Biochemist: The target is a 2Fe-2S ferredoxin-type domain-containing protein from Myxococcota, possibly just one domain of it, and the binder is a nanobody.

Target: MTRPSAATIQFGRDFGALEVPVGTTLLAAAARAKAPLGNACRGQGVCRACAVRVVRGAELLDAPGELERRMQLDPGWRMACKTRVARGGQLQLWIPHWGGDLPCP

Starting nanobody, numbered sequentially: QVQLVESGGGLVQPGGSLRLSCVDSRSISGIDFMNWYRQAPGKERELVAALNNGGNTNYADSVKGRFTISRDNAKNTVYLQMRDLKPEDTAVYYCNLISIRRSGDDPWGQGTQVTVSS

Co-folded model of the target and the binder:
Amino acid sequence: MTRPSAATIQFGRDFGALEVPVGTTLLAAAARAKAPLGNACRGQGVCRACAVRVVRGAELLDAPGELERRMQLDPGWRMACKTRVARGGQLQLWIPHWGGDLPCP
Amino acid sequence: QVQLVESGGGLVQPGGSLRLSCVDSRSISGIDFMNWYRQAPGKERELVAALNNGGNTNYADSVKGRFTISRDNAKNTVYLQMRDLKPEDTAVYYCNLISIRRSGDDPWGQGTQVTVSS
């Protein structure tokens, strides 16, 4: 019984998929995929510039920490700079910049 | 009650310029994504320009170098500056503002018509 040690992440409609190992932050994954994503606080977790919508695979991600919870993000949104892939699988992320319509929850 | 209003459209000759405005009854300083879409008759709605709260932008390839999205928090307004307009830019333009901390209320306005013809 082999469990994947990596996740495949799709970035919206217009950017392709990328495989990243467990432990990779979503911000680092977007950078590797060249999918534009803000990081105005450079990963310090004090701004919302790196927020992404998790369309599929939220269960593959680590739980939000206290700082992220205090941001009171709407369901389905995560701070990419503070969110890591915790398990392998298929993950789909979105922001308007990556194309496609706003996903429903 | 949220009310989003686009304006600034009109009839313009090819090569001309227009600036579209989007005003929301909410403060735009709390908005995380600010977008312009357009829909021509018989075509699907398409993203034209996107701006996030951190200042990152993206544009459809067909408008890069000609269109600029911006905002003015003091006037509570998002803009789309359109230059070098072409007949292919003819469409209804829609503003879309997304907040990620105020659940579920990301309205579309009625749009503003842009017509580029001689």

How does it sit?

Structural biologist: Every structure and outcome here is computed, not measured in a laboratory. In the nanobody's CDR1, Asp32 forms a salt bridge with target Arg48, and Phe33 rests on target Trp77, Ile95, Pro96 and His97. CDR2 gathers around that helical histidine, while CDR3 lies along the target's loop residues Arg48, Leu73 and Asp74 and its strand residues Trp77 and Trp94.

Biochemist: Take proline in place of the nanobody's Asn53, leucine in place of Ile98 and glutamate in place of Arg101. Asn53 grazes target Arg48, Ile98 meets Trp94, and Arg101 lies against Leu73 and the like-charged Arg48. Does this mutant gain or lose affinity?

Structural biologist: It is predicted to lose a great deal. No reliable pose emerges, so I can't apportion blame. Offering Arg48 an opposite charge is not enough in this combination.

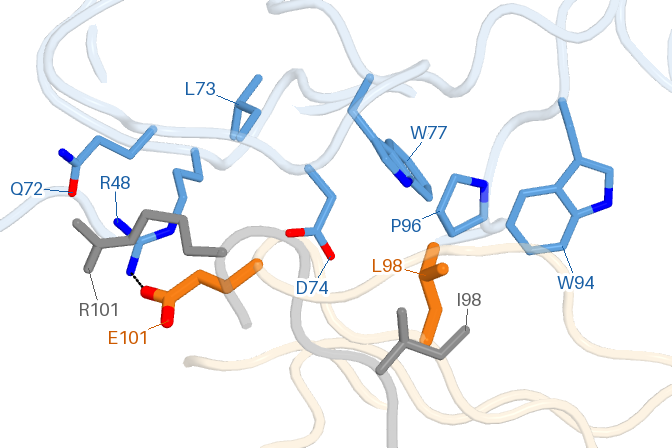
Glutamate in place of Arg101 and leucine in place of Ile98 near target Arg48, Leu73 and Trp94, with old side chains gray, new ones orange and target residues blue. Dashes in these pictures mark polar contacts in a single prediction; a bond that most other predictions lack is treated as absent in the text.

Biochemist: Consider leucine in place of Asn52, tyrosine in place of Asn56 and proline in place of Ile100. Both asparagines contact target His97; Ile100 touches Arg48, Leu73 and Trp77 and pairs backbones with Asp74. Is that an improvement?

Structural biologist: No, a predicted regression, with no trustworthy pose. Proline lacks an amide hydrogen and could disrupt the backbone pairing, though it isn't tested alone.

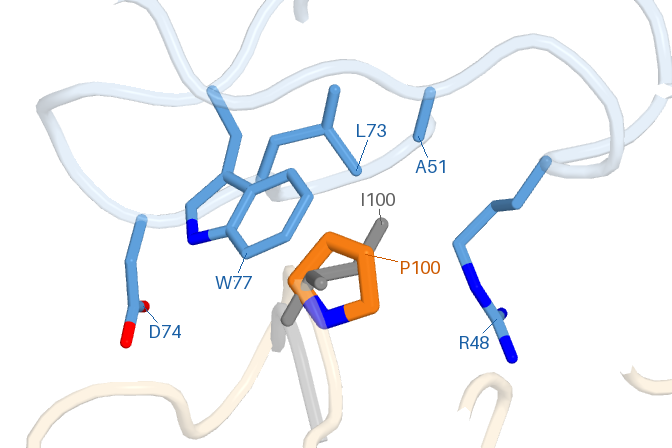
Proline in place of Ile100, near target Arg48, Asp74 and Trp77.

Biochemist: CDR2's Asn58 rests on target His97 and hydrogen-bonds to its backbone. Would aspartate in place of Asn58 reinforce the interaction?

Structural biologist: No, it is predicted to undermine it, and the pose becomes uncertain. Aspartate keeps the shape but cannot donate a hydrogen bond, and its charge may be costly to bury.

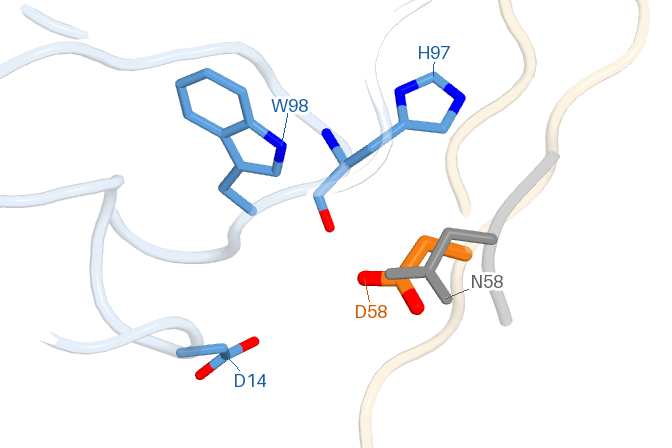
Aspartate in place of Asn58, near target Asp14, His97 and Trp98.

Biochemist: CDR3's Asp106 has no lasting contact with the target. Briefly, tyrosine in place of Asp106 and binding?

Structural biologist: It improves predicted binding, making this the best design so far and the basis for what follows. Tyrosine has no lasting contact either, so the contacts don't explain the gain.

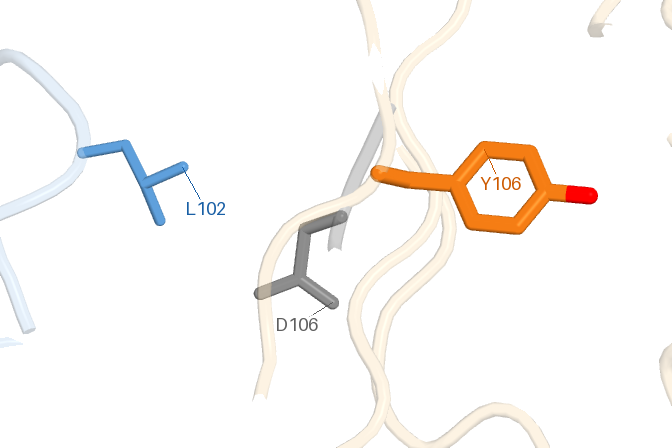
Tyrosine in place of Asp106, with target Leu102.

Biochemist: The nanobody's Asn96, at the base of CDR3, just brushes target Leu102. Is aspartate in place of Asn96 an upgrade?

Structural biologist: No, a steep predicted downgrade, without a dependable pose. So faint a contact hardly explains that; perhaps a charge here unsettles the loop.

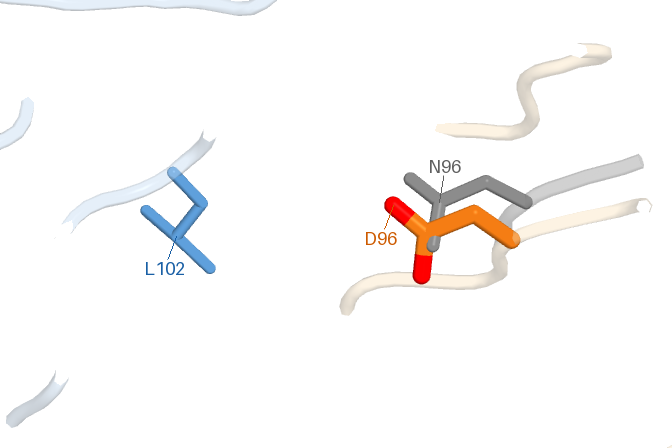
Aspartate in place of Asn96, with target Leu102.

Biochemist: CDR2's Ala50 sits against target Pro96 and His97, while CDR3's Asp105 makes no steady contact. Do leucine in place of Ala50 and histidine in place of Asp105 make the binder less effective?

Structural biologist: Yes, less effective in the prediction, and its placement is unclear. Leucine may be too long for that space, but the histidine could also be responsible.

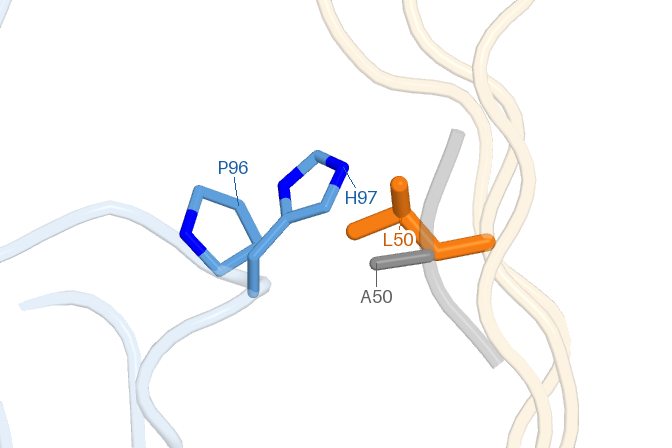
Leucine in place of Ala50, beside target Pro96 and His97.

Biochemist: Take leucine in place of Phe33 and tryptophan in place of Ile100. Both original side chains touch target Trp77, from CDR1 and CDR3 respectively. Is affinity gained or lost?

Structural biologist: Lost, heavily, by prediction, and no convincing pose remains. Leucine probably covers less of the patch than the ring did, while tryptophan may crowd its neighbors.

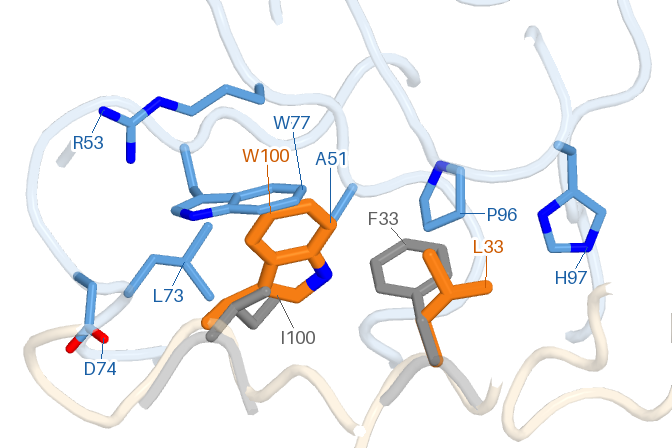
Tryptophan in place of Ile100 and leucine in place of Phe33, laid onto the earlier pose near target Leu73, Trp77 and Pro96.

Biochemist: What about leucine in place of Asn35, methionine in place of Asn58 and asparagine in place of Ile98? Asn35 touches target Pro96, Asn58 bonds to His97, and Ile98 contacts Trp94 and Leu102. An improvement?

Structural biologist: No, a large predicted regression, with the pose unresolved. Putting a polar amide against hydrophobic partners at position 98 is one plausible cause among three.

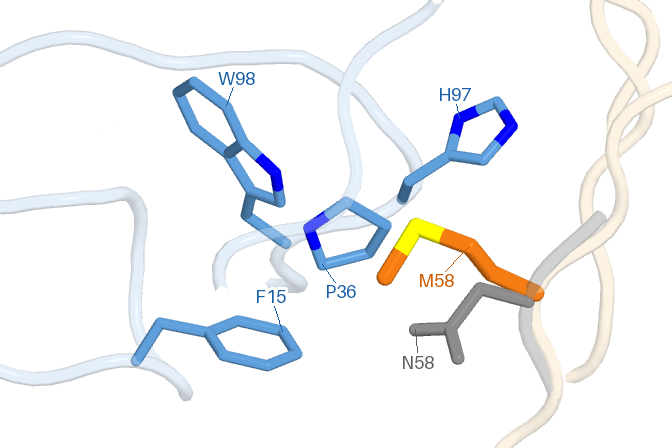
Methionine in place of Asn58, laid onto the earlier pose near target Pro36, His97 and Trp98.

Biochemist: Consider glutamine in place of Asn58, arginine in place of Ser99 and aspartate in place of Ser103. Asn58 holds target His97, Ser99 skims Asp74, and Ser103's backbone bonds to Asp74. Is the interaction reinforced?

Structural biologist: No, likely undermined, the prediction says. Glutamine reaches target Pro36 and Trp98, and the binder's Ile98 picks up Pro96, but both hydrogen bonds disappear. Arginine and aspartate only skim Asp74, which may repel the new acid.

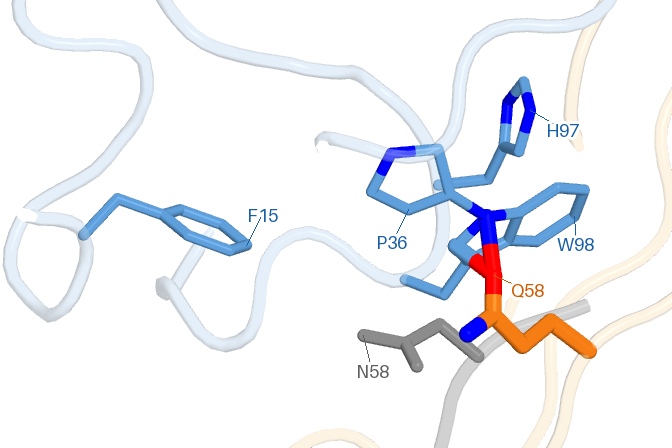
Glutamine in place of Asn58, near target Pro36, His97 and Trp98.

Biochemist: In CDR3, take valine in place of Ile100 and isoleucine in place of Arg101. Both old residues touch target Arg48 and Leu73, and the arginine here also bonds to Met71's backbone. Briefly, the effect on binding?

Structural biologist: A predicted improvement, and both changes are carried forward. Valine keeps the Asp74 backbone pairing and touches target Arg48, Ala51 and Trp77. Isoleucine still contacts Arg48 and Leu73, and the binder's Gly30 gains a backbone bond to Arg48. Relief of charge repulsion plausibly outweighs the lost Met71 bond, though valine may contribute too.

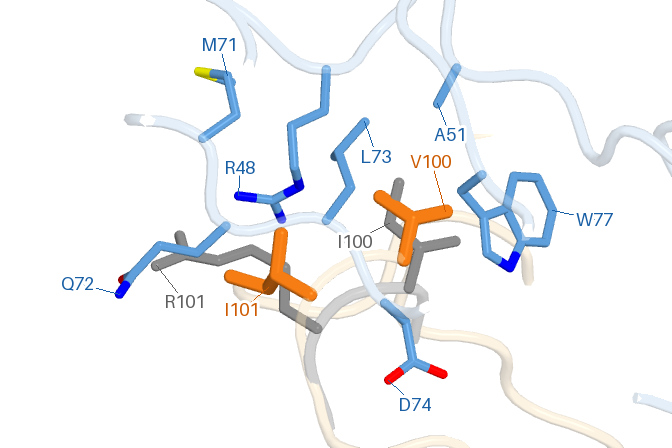
Valine in place of Ile100 and isoleucine in place of Arg101, near target Arg48, Ala51, Leu73 and Trp77.

Biochemist: Take phenylalanine in place of Asn53, arginine in place of Ile101 and aspartate in place of Tyr106. Asn53 has no steady partner now, Ile101 lies on target Arg48 and Leu73, and Tyr106 grazes Leu102. An upgrade?

Structural biologist: No, a predicted downgrade. Phenylalanine and aspartate find no steady partner, arginine faces Arg48 again without touching Leu73, and the binder's Gly104 loses a backbone bond to Asp74. Undoing two previously adopted changes probably accounts for it.

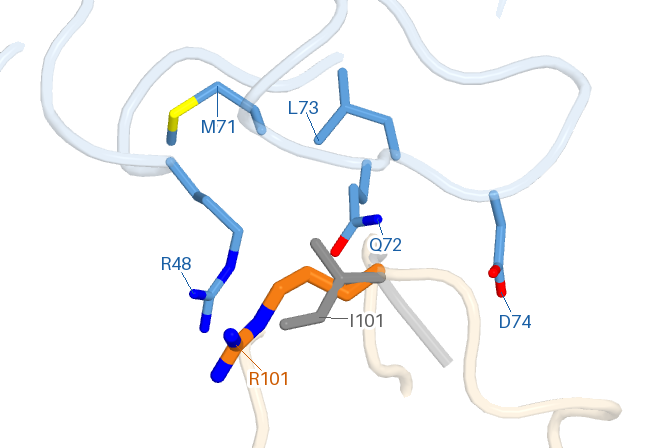
Arginine in place of Ile101, near target Arg48 and Leu73.

Biochemist: In CDR2, consider valine in place of Ala50, leucine in place of Asn52 and tyrosine in place of Asn58. All three touch target His97, and Ala50 also meets Pro96. Is the binder less effective?

Structural biologist: No, it is predicted to be far more effective, and becomes the best design so far. All three new side chains press on His97, and tyrosine extends to target Pro36. The hydrogen bonds from binder positions 56, 58 and 104 vanish, while Ser103 adds one to Asp74. I infer that enclosing the histidine with larger, less polar groups pays, though credit belongs to the set.

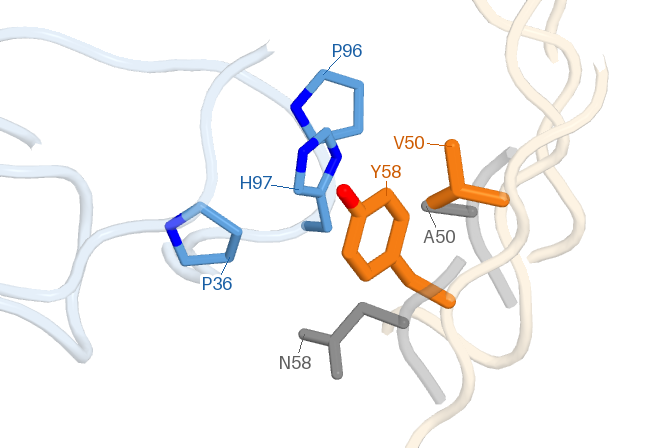
Tyrosine in place of Asn58 and valine in place of Ala50, near target Pro36, Pro96 and His97.

Biochemist: Asn35 touches target Pro96, and Ile101 touches Arg48 and Leu73. With phenylalanine in place of Asn35 and glutamate in place of Ile101, is affinity gained or lost?

Structural biologist: The predicted loss is large. The pose shifts, neither newcomer holds a contact, and the binder's Gly30 and Ser103 lose hydrogen bonds to Arg48 and Asp74. The ring may not fit, or glutamate may suit Leu73 poorly.

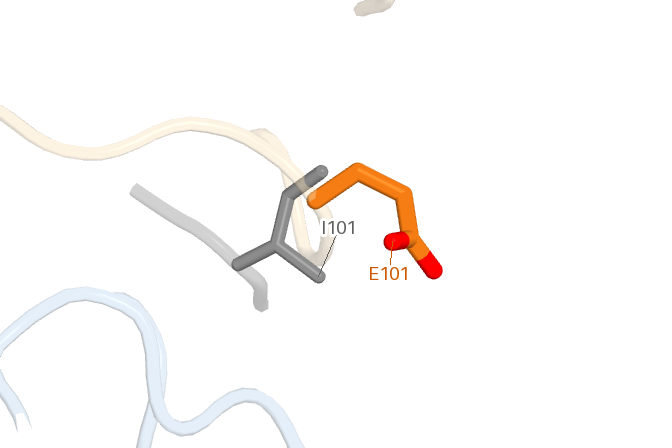
Glutamate in place of Ile101, with the old binder laid onto the new pose and no target residue close enough to draw.

Biochemist: Is aspartate in place of Asn35 alone, at that same Pro96 contact, an improvement?

Structural biologist: No, a predicted regression. It still touches the target's proline, so the likely cost is a charge beside a nonpolar ring that cannot compensate for it.

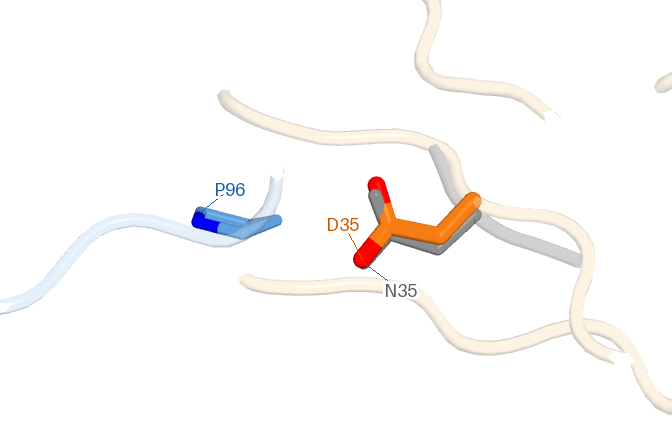
Aspartate in place of Asn35, beside target Pro96.

Biochemist: Tyr58 spans target Pro36 and His97. Does serine in place of Tyr58 reinforce the interaction?

Structural biologist: No, it is expected to undermine it. Serine keeps His97 but misses Pro36. This isolated change suggests that the aromatic ring's reach and surface matter.

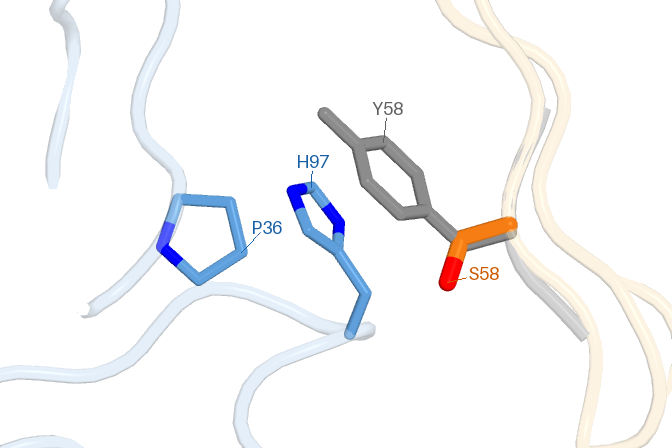
Serine in place of Tyr58, near target Pro36 and His97.

Biochemist: Phe33 covers target Trp77, Ile95, Pro96 and His97, and Leu52 leans on His97. Briefly, methionine in place of Phe33 with isoleucine in place of Leu52?

Structural biologist: They impair predicted binding. Methionine retains only Trp77 and Pro96, and isoleucine scarcely reaches His97. The binder's Leu47 and Ile98 pick up Pro96, apparently too little compensation. Shape seems to count as well as hydrophobicity.

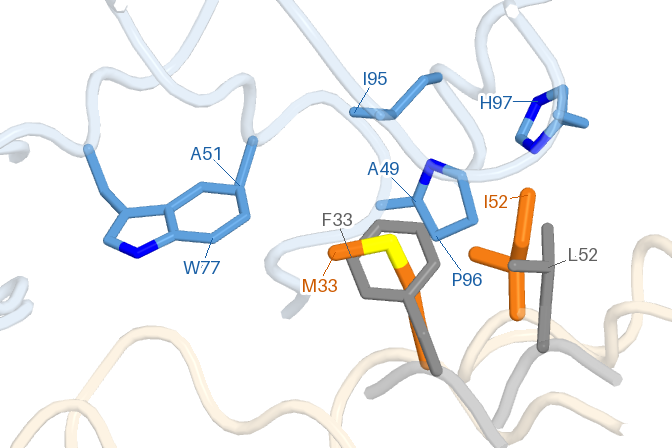
Methionine in place of Phe33 and isoleucine in place of Leu52, near target Trp77, Pro96 and His97.

Biochemist: Take asparagine in place of Asp32, aspartate in place of Phe33 and tyrosine in place of Gly104. Asp32 pairs with target Arg48, Phe33 covers the Trp77 patch, and Gly104 brushes Asp74. An upgrade?

Structural biologist: No, a severe predicted downgrade, leaving no credible pose. Giving up a salt bridge and putting charge on a largely nonpolar patch could both hurt.

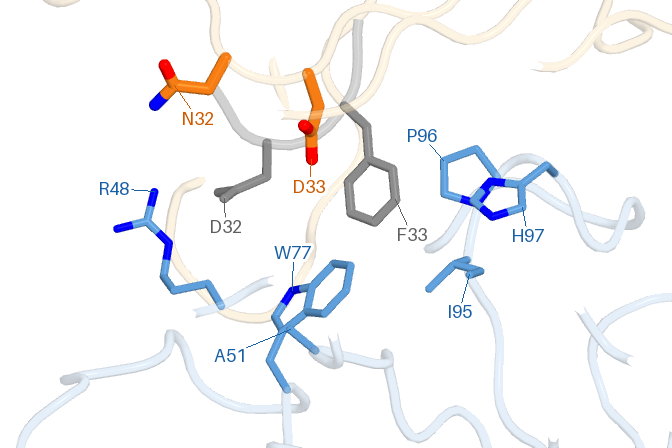
Aspartate in place of Phe33 and asparagine in place of Asp32, laid onto the earlier pose near target Arg48, Trp77 and Pro96.

Biochemist: Tyr58 touches target Pro36 and His97, while Ser103 hydrogen-bonds to Asp74 and rests on Trp77. Do leucine in place of Tyr58 and arginine in place of Ser103 make the binder less effective?

Structural biologist: Yes, by prediction. Leucine keeps only His97, and arginine hardly meets Asp74 despite its opposite charge. Serine's small size probably allows close bonding that arginine cannot reproduce.

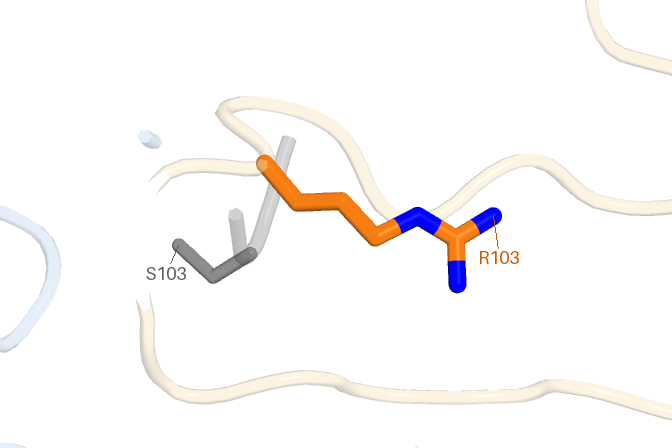
Arginine in place of Ser103, with the old binder laid onto the new pose and no target residue close enough to draw.

Biochemist: Consider tyrosine in place of Leu52, asparagine in place of Tyr58 and arginine in place of Ile101. The first two originals flank target His97, and Ile101 contacts Arg48 and Leu73. Is affinity gained or lost?

Structural biologist: Much is predicted to be lost. Tyrosine bonds to His97, arginine bonds to Met71's backbone, and the binder's Leu47 meets Pro96. But the Pro36 and Leu73 contacts go, Gly30 releases Arg48, and Phe33 leaves His97. The new bonds seemingly cannot offset poorer packing and renewed repulsion from Arg48.

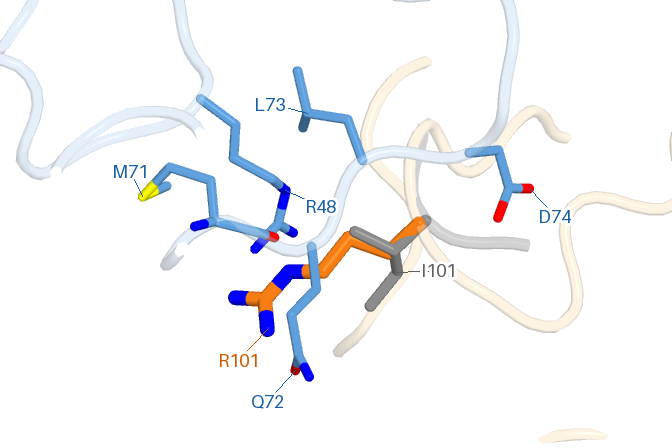
Arginine in place of Ile101, near target Arg48, Met71 and Leu73.

Biochemist: Which design comes out best overall?

Structural biologist: The one carrying Val50, Leu52, Tyr58, Val100, Ile101 and Tyr106. It is predicted to bind far better than the start, with a confidently modelled interface.

Final sequence: QVQLVESGGGLVQPGGSLRLSCVDSRSISGIDFMNWYRQAPGKERELVAVLLNGGNTYYADSVKGRFTISRDNAKNTVYLQMRDLKPEDTAVYYCNLISVIRSGDYPWGQGTQVTVSS

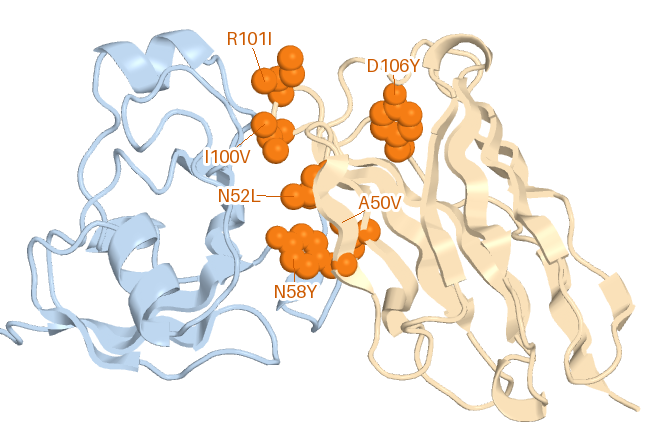
The final complex, with the target pale blue, the binder pale orange and side chains that differ from the start as orange spheres.

Biochemist: So what does this target want from a binder?

Structural biologist: The predictions favor surrounding target His97 with fitted, largely nonpolar side chains: Val50, Leu52, framework Leu47 and an aromatic Tyr58 that also reaches Pro36. They favor the ring of Phe33 across target Trp77 and Pro96, a neutral Asn35 beside that proline, and hydrophobic Ile98 against Trp77 and Trp94.

Around target Arg48, they favor acidic Asp32 and uncharged, branched Val100 and Ile101. Target Asp74 is held by Val100's backbone and a small, polar Ser103. Tyr106 helps for reasons the contacts leave open.

They disfavor aspartate at binder positions 35, 58 and 96, and serine at 58. Less certainly, since these changes come in groups, they argue against either charge at 101, proline or bulk at 100, and replacing Phe33 or Ser103.